# Fitting a nanobody to a strand and a helix

A surface built from alanine, proline and glycine gives a binder little to grip. Small side chains make for shallow relief, so a partner must rely on close shape matching and hydrogen bonds to exposed backbone. This site, on an FMN-binding domain-containing protein from Microbacterium, posed that problem with a helix rich in such residues lying beside a strand.

Target sequence: MTGEADAVSDYQDGSYDATGWYGSLPSHHDVTLTLRDDAVTEVQITTPADDPVSLEYQQRFAAALPGEIIGRDIDTLQIDRLAGASGCSEGFMDALAKIKNAAQS

Starting nanobody: QLQLVESGGGLVQPGGSLRLSCEASGFIFSTASMGWYRQAPGKQRELVAFIVDPDNIKYADSVKGRFTISRDNAKNTVYLQMNSLRPEDTAIYYCAANVVPRGIYTYYWGKGTPVTVSS

Predicted starting complex, target first:
């Protein structure tokens, strides 16, 4: 049984894709994060909503998102109501959980 | 092709001021969110300032009250006014753009402009 050092990276560097779901289908975001040394260095996110109101919320969320996550340790990210979009925040956090699981493998 | 070209970096004494500019091309500037980030040697790149529009601006706590981000959509340019500079502000400063051509927001980086604050 080996002890773990706190300075060891918990996530493999790379780019990871996941779909995050919220509310009713097809409420979602497709998210790509690039990780380096446990930090987010790049983000790509889609705004697939069909109706104008939902699309506007997705666009506000997507526009604000990089300012909240880029340069941050992925384990510190807690997005709740970014740009007034609690549903979109839930969708992002769902995608993030999947990305963390994939990157730890 | 998409380009972000930073300028305005250099050597300045503590307490001095610099204005960084980032000229953008290859995308519809008015629909993009823009940011300034910095990276000191041995450190991770960190947010300095991020602007969606004049009513939606975010600053790192370490620069609030000293730095101001702004944009001129007619000139496709984002600015960072840096006042009361400190040695701890020494870093390479990067312009970044959150660009949306077809419903996909994608993040792009400039090449960076070095800023050195030293006596």
């Amino acid at each position: 049984m080996t002890g773990e050092a706190d300075a060891v990276s918990d996530y493999q560097d790379g780019s990871y894709d996941a779909t995050g779901w919220y509310g009713s289908l097809p409420s979602h975001h497709d998210v790509t994060l690039t990780l380096r040394d446990d930090a987010v260095t790049e983000v790509q996110i889609t705004t697939p909503a069909d109706d104008p109101v939902s699309l506007e919320y997705q666009q506000r969320f997507a526009a604000a998102l990089p300012g909240e996550i880029i340069g941050r340790d992925i384990d510190t990210l807690q997005i709740d109501r970014l740009a007034g979009a609690s549903g979109c925040s839930e969708g992002f956090m769902d995608a993030l959980a999947k990305i963390k699981n994939a990157a730890q493998s | 092709q998409l380009q972000l070209v930073e300028s305005g970096g250099g050597l300045v004494q503590p307490g001095g001021s610099l204005r960084l500019s980032c000229e953008a091309s290859g995308f519809i500037f008015s629909t993009a969110s823009m940011g300034w980030y910095r990276q000191a040697p041995g450190k991770q790149r960190e947010l300095v300032a991020f602007i969606v529009d004049p009513d939606n601006i975010k600053y790192a706590d370490s620069v609030k009250g000293r730095f101001t981000i702004s944009r001129d959509n007619a000139k496709n340019t984002v600015y960072l006014q840096m006042n009361s500079l400190r040695p701890e502000d020494t870093a390479i400063y990067y312009c970044a753009a959150n660009v949306v051509p077809r419903g996909i927001y994608t993040y792009y980086w400039g090449k960076g402009t070095p800023v050195t604050v030293s006596s």

All structures and binding effects here were model predictions, and experiments might show otherwise. Numbering runs sequentially along each chain, without an antibody scheme, and residues are the nanobody's unless labelled as the target's. A script made each design by substituting residues in the best one so far, the template.

Initially, the nanobody's CDR3 loop paired with the target strand, while its other loops and framework helped cover the helix.

## Arginine in place of Lys58

The prediction for arginine in place of Lys58, in CDR2, was that binding went down. Lysine had rested against target Gly67 and Glu68, forming a salt bridge with the latter. Arginine kept the bridge and hydrogen-bonded to the glycine's backbone, but lost the packing and came near target Arg72. Repulsion between these positive charges may have contributed.

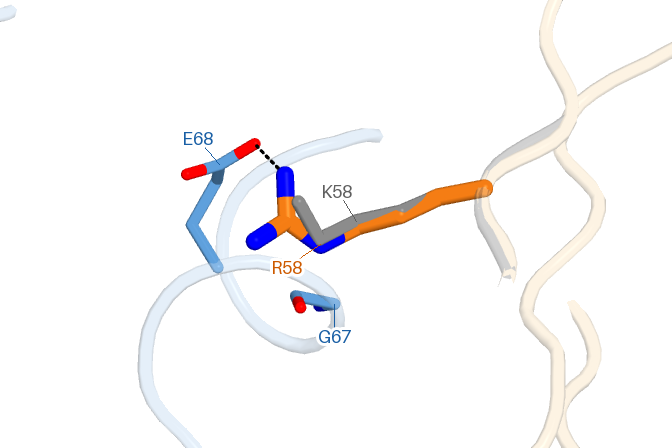
Arginine (orange) in place of Lys58 (gray), with target Gly67 and Glu68 (blue). Each close-up shows one of several predicted models, with close polar atoms joined by dashes; a bond that most other predictions lack is treated as absent in the text.

## Tryptophan in place of Tyr105

As a result of tryptophan in place of Tyr105, in CDR3, predicted affinity was gained. Both residues paired with the backbone of target Ile45 and touched target Thr47, Gln59, Ala62 and Ala63. The larger ring also packed against that isoleucine, perhaps better filling the space between strand and helix. Trp109 gained a hydrogen bond to target Glu42, though it had done so in the weaker Arg58 design too. This design became the template.

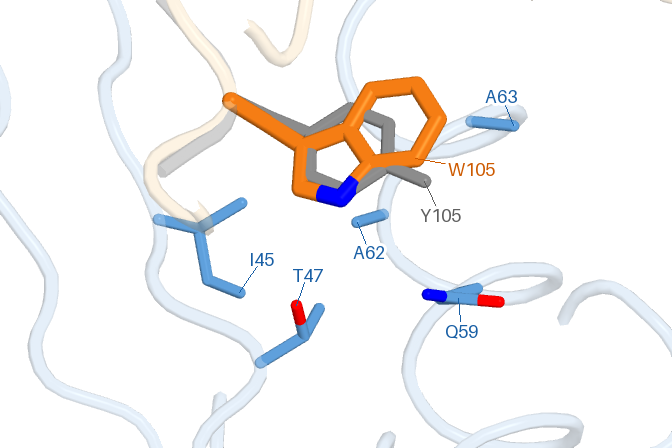
Tryptophan in place of Tyr105, with target Ile45, Thr47, Gln59, Ala62 and Ala63.

## Leucine in place of Thr31

With leucine in place of Thr31, in CDR1, computed affinity fell. Neither residue made lasting contact with the target, so the contacts did not explain the loss.

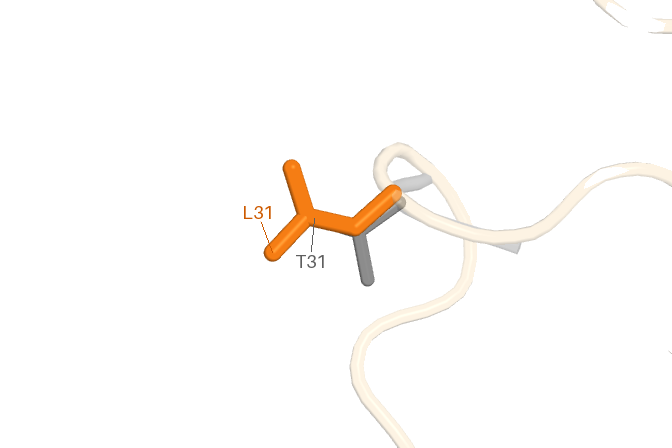
Leucine in place of Thr31, with no target residue close enough to draw.

## Met50, Glu52 and Asp98

Methionine in place of Phe50, glutamate in place of Val52 and aspartate in place of Asn98 were together calculated to strongly disfavor complex formation. In CDR2, Phe50 and Val52 had covered target Ala63, Ala64, Pro66 and Gly67, while Asn98 in CDR3 hydrogen-bonded to the backbone of target Ala62 and Ala63. The variant could not be placed reliably. Burying carboxylates against this nonpolar patch was plausibly costly, though no substitution was tested alone.

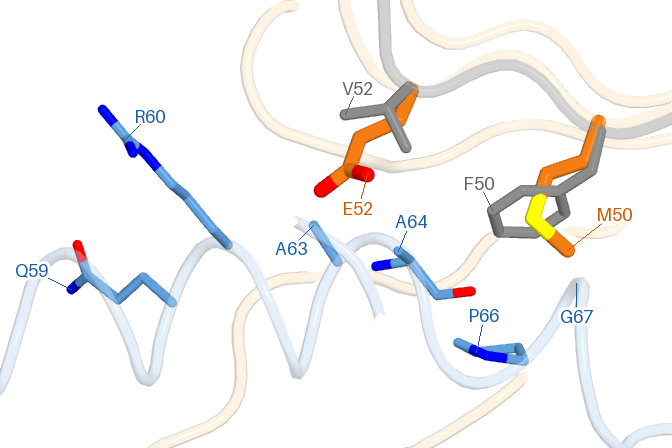
Glu52 and Met50 laid onto the template's pose, near target Ala63, Ala64, Pro66 and Gly67.

## Gly33, Pro50 and His98

Modelled with glycine in place of Ser33, proline in place of Phe50 and histidine in place of Asn98, the nanobody seemed a far weaker binder, with no dependable orientation. Ser33, in CDR1, had hydrogen-bonded to the backbone of target Ala63, so every substitution altered a contact with the helix. Proline might also have distorted the nanobody's own strand.

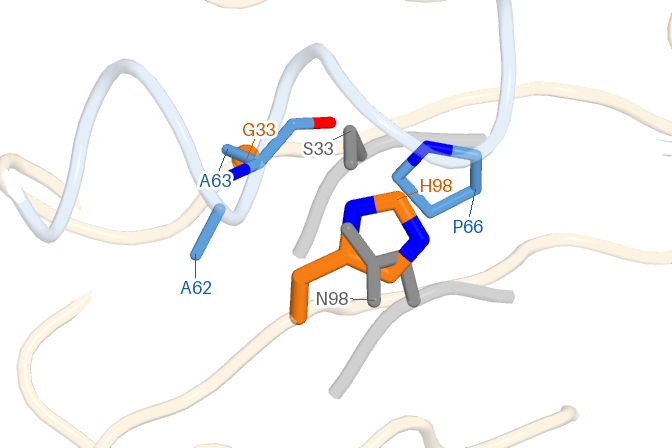
His98 and Gly33, with target Ala62, Ala63 and Pro66.

## Tyr58, Asn103 and Trp107

For tyrosine in place of Lys58, asparagine in place of Gly103 and tryptophan in place of Tyr107, the prediction was that binding went sharply down. Tyr58 lost the salt bridge, while Asn103 kept the backbone pairing with target Thr47. In CDR3, Trp107 touched target Ala63 and Pro66, where tyrosine had touched target Pro66 and Ile70. The nanobody shifted, and Ser33 and Tyr37 lost their hydrogen bonds to the helix, possibly because the bulkier ring needed room.

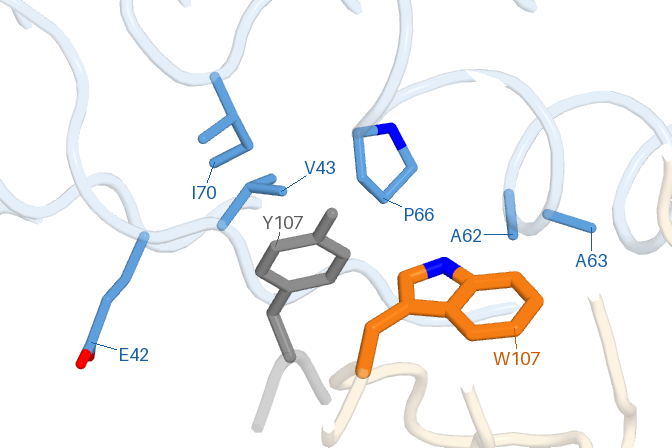
Tryptophan in place of Tyr107, with target Val43, Ala63, Pro66 and Ile70.

## Leu50, Asn103 and Val106

As a result of leucine in place of Phe50, asparagine in place of Gly103 and valine in place of Thr106, much predicted affinity was lost. The modelled complex was too uncertain to show new contacts. Leucine lacked the flat ring that had covered the helix, and valine lacked a hydroxyl for threonine's hydrogen bond to target Gln44. Either could have mattered.

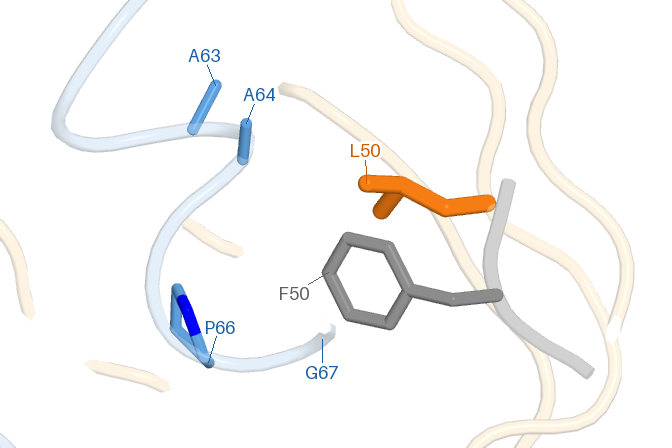
Leucine in place of Phe50, with target Ala63, Ala64, Pro66 and Gly67.

## Leucine in place of Tyr107

With leucine in place of Tyr107, computed affinity rose. Leucine kept the contacts with target Pro66 and Ile70, while framework Leu47 newly reached target Gly67 and Trp105 hydrogen-bonded to target Thr47. A compact aliphatic side chain may have satisfied this nonpolar spot while letting its neighbors settle. The substitution joined Trp105 in the template.

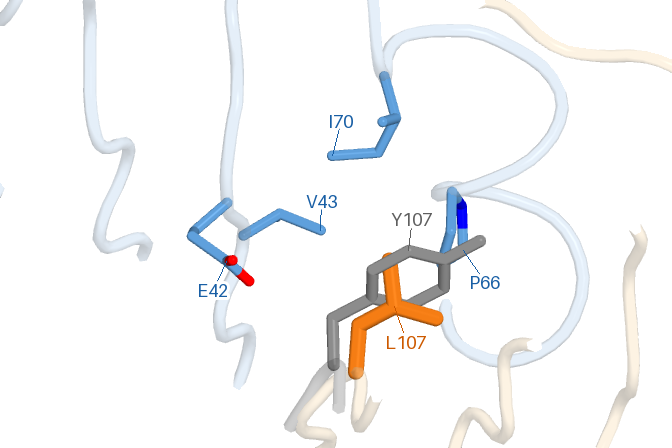
Leucine in place of Tyr107, with target Glu42, Val43, Pro66 and Ile70.

## Asn52, Asn105 and Phe107

Calculations indicated that asparagine in place of both Val52 and Trp105, with phenylalanine in place of Leu107, strongly disfavored the complex. Asn52 only grazed the target alanines that valine had covered. Asn105 hydrogen-bonded to the strand's backbone but gave up all of tryptophan's packing, while Phe107 kept leucine's partners. Phe50 and Lys58 also lost some packing. Added polar bonds apparently could not repay the lost surface contact.

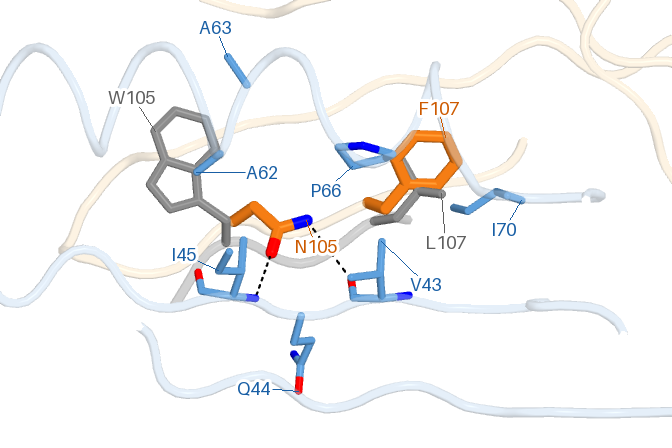
Asn105 and Phe107, with target Val43, Ile45, Pro66 and Ile70.

## Threonine in place of Ile28

Modelled with threonine in place of Ile28, the nanobody seemed no different as a binder. This CDR1 position had no stable target contact in either form. Trp105 lost its hydrogen bond to target Thr47, suggesting that the bond mattered little. The template was kept.

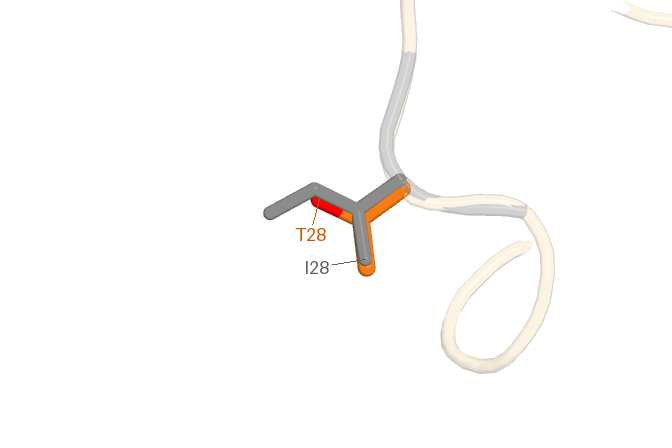
Threonine in place of Ile28, with no target residue within drawing range.

## Thr28, Pro100 and Ser101

For threonine in place of Ile28, proline in place of Val100 and serine in place of Pro101, the prediction was that binding went up. None of these positions consistently touched the target, before or after. Elsewhere, Gly103 added a hydrogen bond to target Thr47 and Leu107 reached target Val43. Trp105 lost its packing against target Ile45 and its bond to target Thr47, and Thr106 its packing against target Gln44.

Since Thr28 alone had been neutral, moving the proline may have helped by reshaping CDR3, but that remained an inference. All three substitutions entered the template.

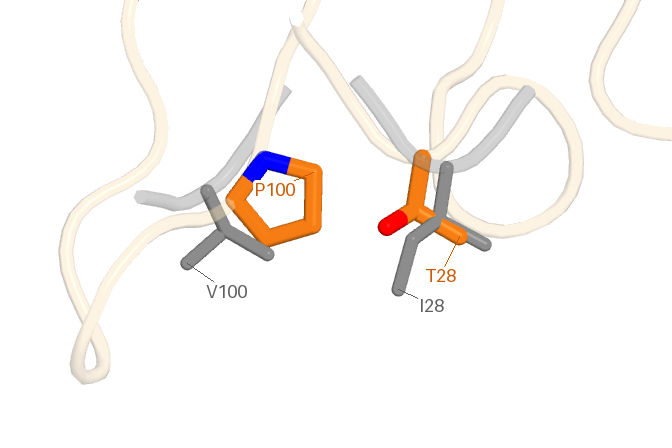
Thr28 and Pro100, with no target residue near enough to show.

## Tyrosine in place of Trp105

As a result of tyrosine in place of Trp105, predicted affinity was neither gained nor lost. Tyrosine kept the backbone pairing and the contacts with target Ala62 and Ala63, trading target Gln59 for Thr47. In this template tryptophan no longer packed against target Ile45, which might explain why its earlier advantage had faded. Trp105 stayed.

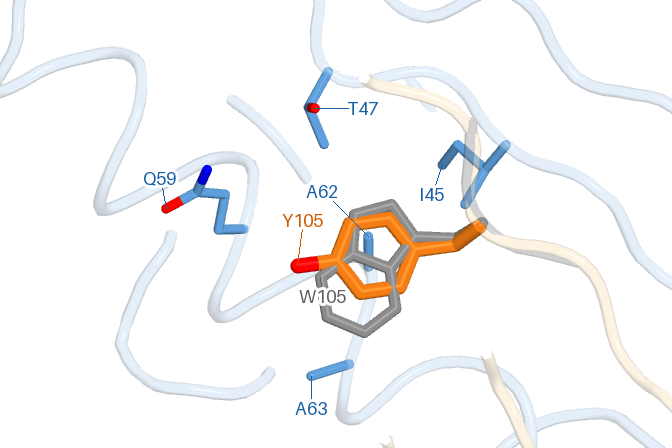
Tyrosine in place of Trp105, with target Ile45, Thr47, Gln59, Ala62 and Ala63.

## Arg50, Gln106 and Arg107

With arginine in place of both Phe50 and Leu107, and glutamine in place of Thr106, computed affinity fell steeply. No trustworthy arrangement emerged. Phe50 and Leu107 had both lain against target Pro66, and this largely nonpolar surface probably offered little compensation for stripping water from positive charges.

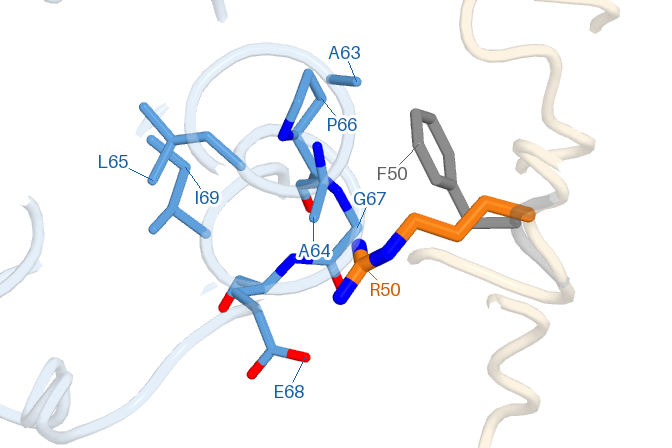
Arginine in place of Phe50, laid onto the template's pose beside target Ala63 through Ile69.

## Tyr33, Asn104 and Val105

The variant modelled with tyrosine in place of Ser33, asparagine in place of Ile104 and valine in place of Trp105 seemed a much weaker binder. Tyr33 touched target Arg60 and Ala63 but lost serine's hydrogen bond. Asn104 exchanged packing against target Gln44 for a backbone hydrogen bond to target Thr47. Val105 still touched the helix but no longer paired with target Ile45, and framework contacts rearranged. Poorer backbone anchoring was one possible cause.

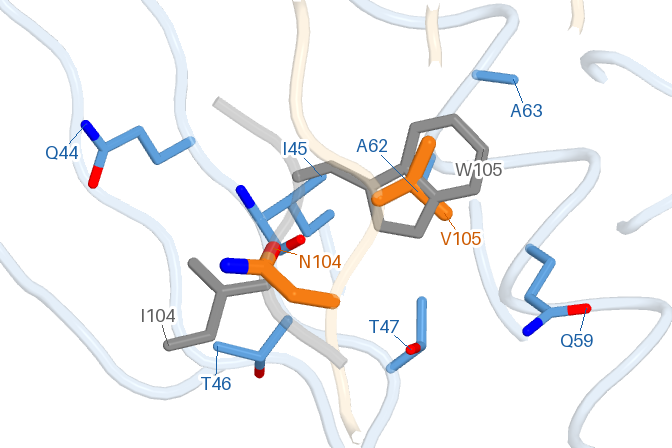
Val105 and Asn104, with target Gln44, Ile45, Thr47, Gln59, Ala62 and Ala63.

## Asparagine in place of Gly103

The prediction for asparagine in place of Gly103 was that binding stayed flat. The hydrogen bonds to target Thr47 survived, presumably because they used the nanobody's main chain, and new packing against that threonine brought no evident benefit. Asn103 was therefore unlikely to explain the earlier combined losses by itself. The template kept glycine.

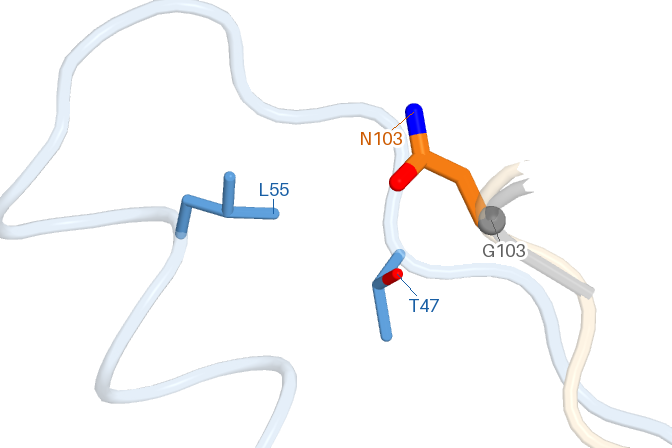
Asparagine in place of Gly103, with target Thr47 and Leu55.

## Leu31, Thr53 and Asp56

As a result of leucine in place of Thr31, threonine in place of Asp53 and aspartate in place of Asn56, expected affinity was essentially unchanged. These CDR1 and CDR2 positions made no persistent target contact in either design, leaving it unclear why Leu31 had been unfavorable alone in an earlier template. None was carried forward.

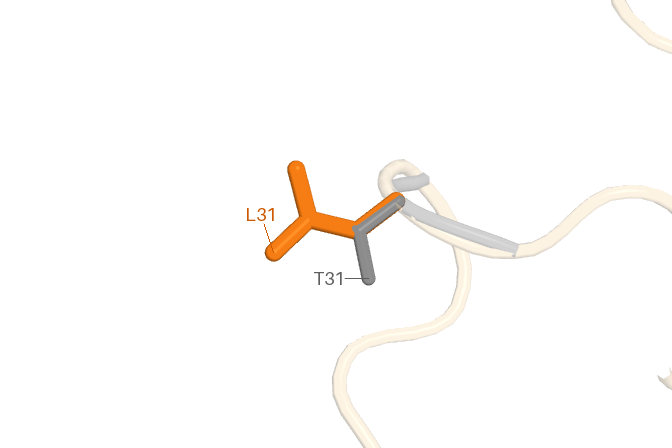
Leucine in place of Thr31, with no target residue close enough to appear.

## Trp50, Ile98 and Tyr103

With tryptophan in place of Phe50, isoleucine in place of Asn98 and tyrosine in place of Gly103, computed affinity stayed about where it was. Ile98 lost asparagine's hydrogen bonds but lay against target Ala63 and Pro66. Trp50 still covered target Pro66 and Gly67 and hydrogen-bonded to the backbone of target Ala63. Tyr103 kept the strand pairing and touched target Thr46, while Trp105 regained contacts with the strand. Gains and losses may have cancelled, and the template stood.

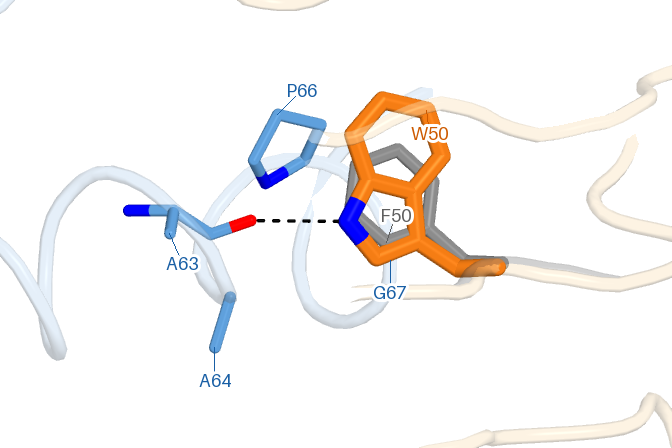
Tryptophan in place of Phe50, with target Ala63, Ala64, Pro66 and Gly67.

## The resulting nanobody

The best design carried Thr28, Pro100, Ser101, Trp105 and Leu107. It was predicted to bind far better than the starting nanobody, through a confidently modelled interface.

Final sequence: QLQLVESGGGLVQPGGSLRLSCEASGFTFSTASMGWYRQAPGKQRELVAFIVDPDNIKYADSVKGRFTISRDNAKNTVYLQMNSLRPEDTAIYYCAANVPSRGIWTLYWGKGTPVTVSS

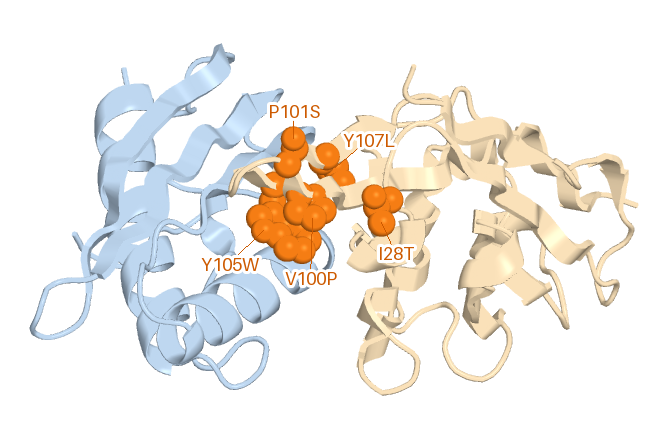
The final complex, with the target pale blue, the nanobody pale orange and side chains that differ from the start as orange spheres.

## What this target wants from a binder

Along the strand, the predictions favored backbone pairing from positions 103 and 105 to target Thr47 and Ile45. Position 103 tolerated larger side chains. Position 105 did best with an aromatic ring reaching the helix, where tryptophan beat or matched tyrosine depending on the template. At 107, leucine was preferred to tyrosine against target Pro66 and Ile70. Residues outside the interface also counted, possibly through loop shape.

Over the helix, the predictions favored an aromatic at 50, nonpolar valine at 52 and hydrogen bonds to the backbone from Ser33, Tyr37 and Asn98, although isoleucine at 98 was tolerated alongside Trp50 and Tyr103. Lysine at 58 was preferred to arginine beside target Glu68.

The predictions argued against charges at 50, 52, 98 or 107 and against removing the rings at 50 and 105. Those warnings came from combined substitutions, so they applied more firmly to the patch as a whole than to any one position.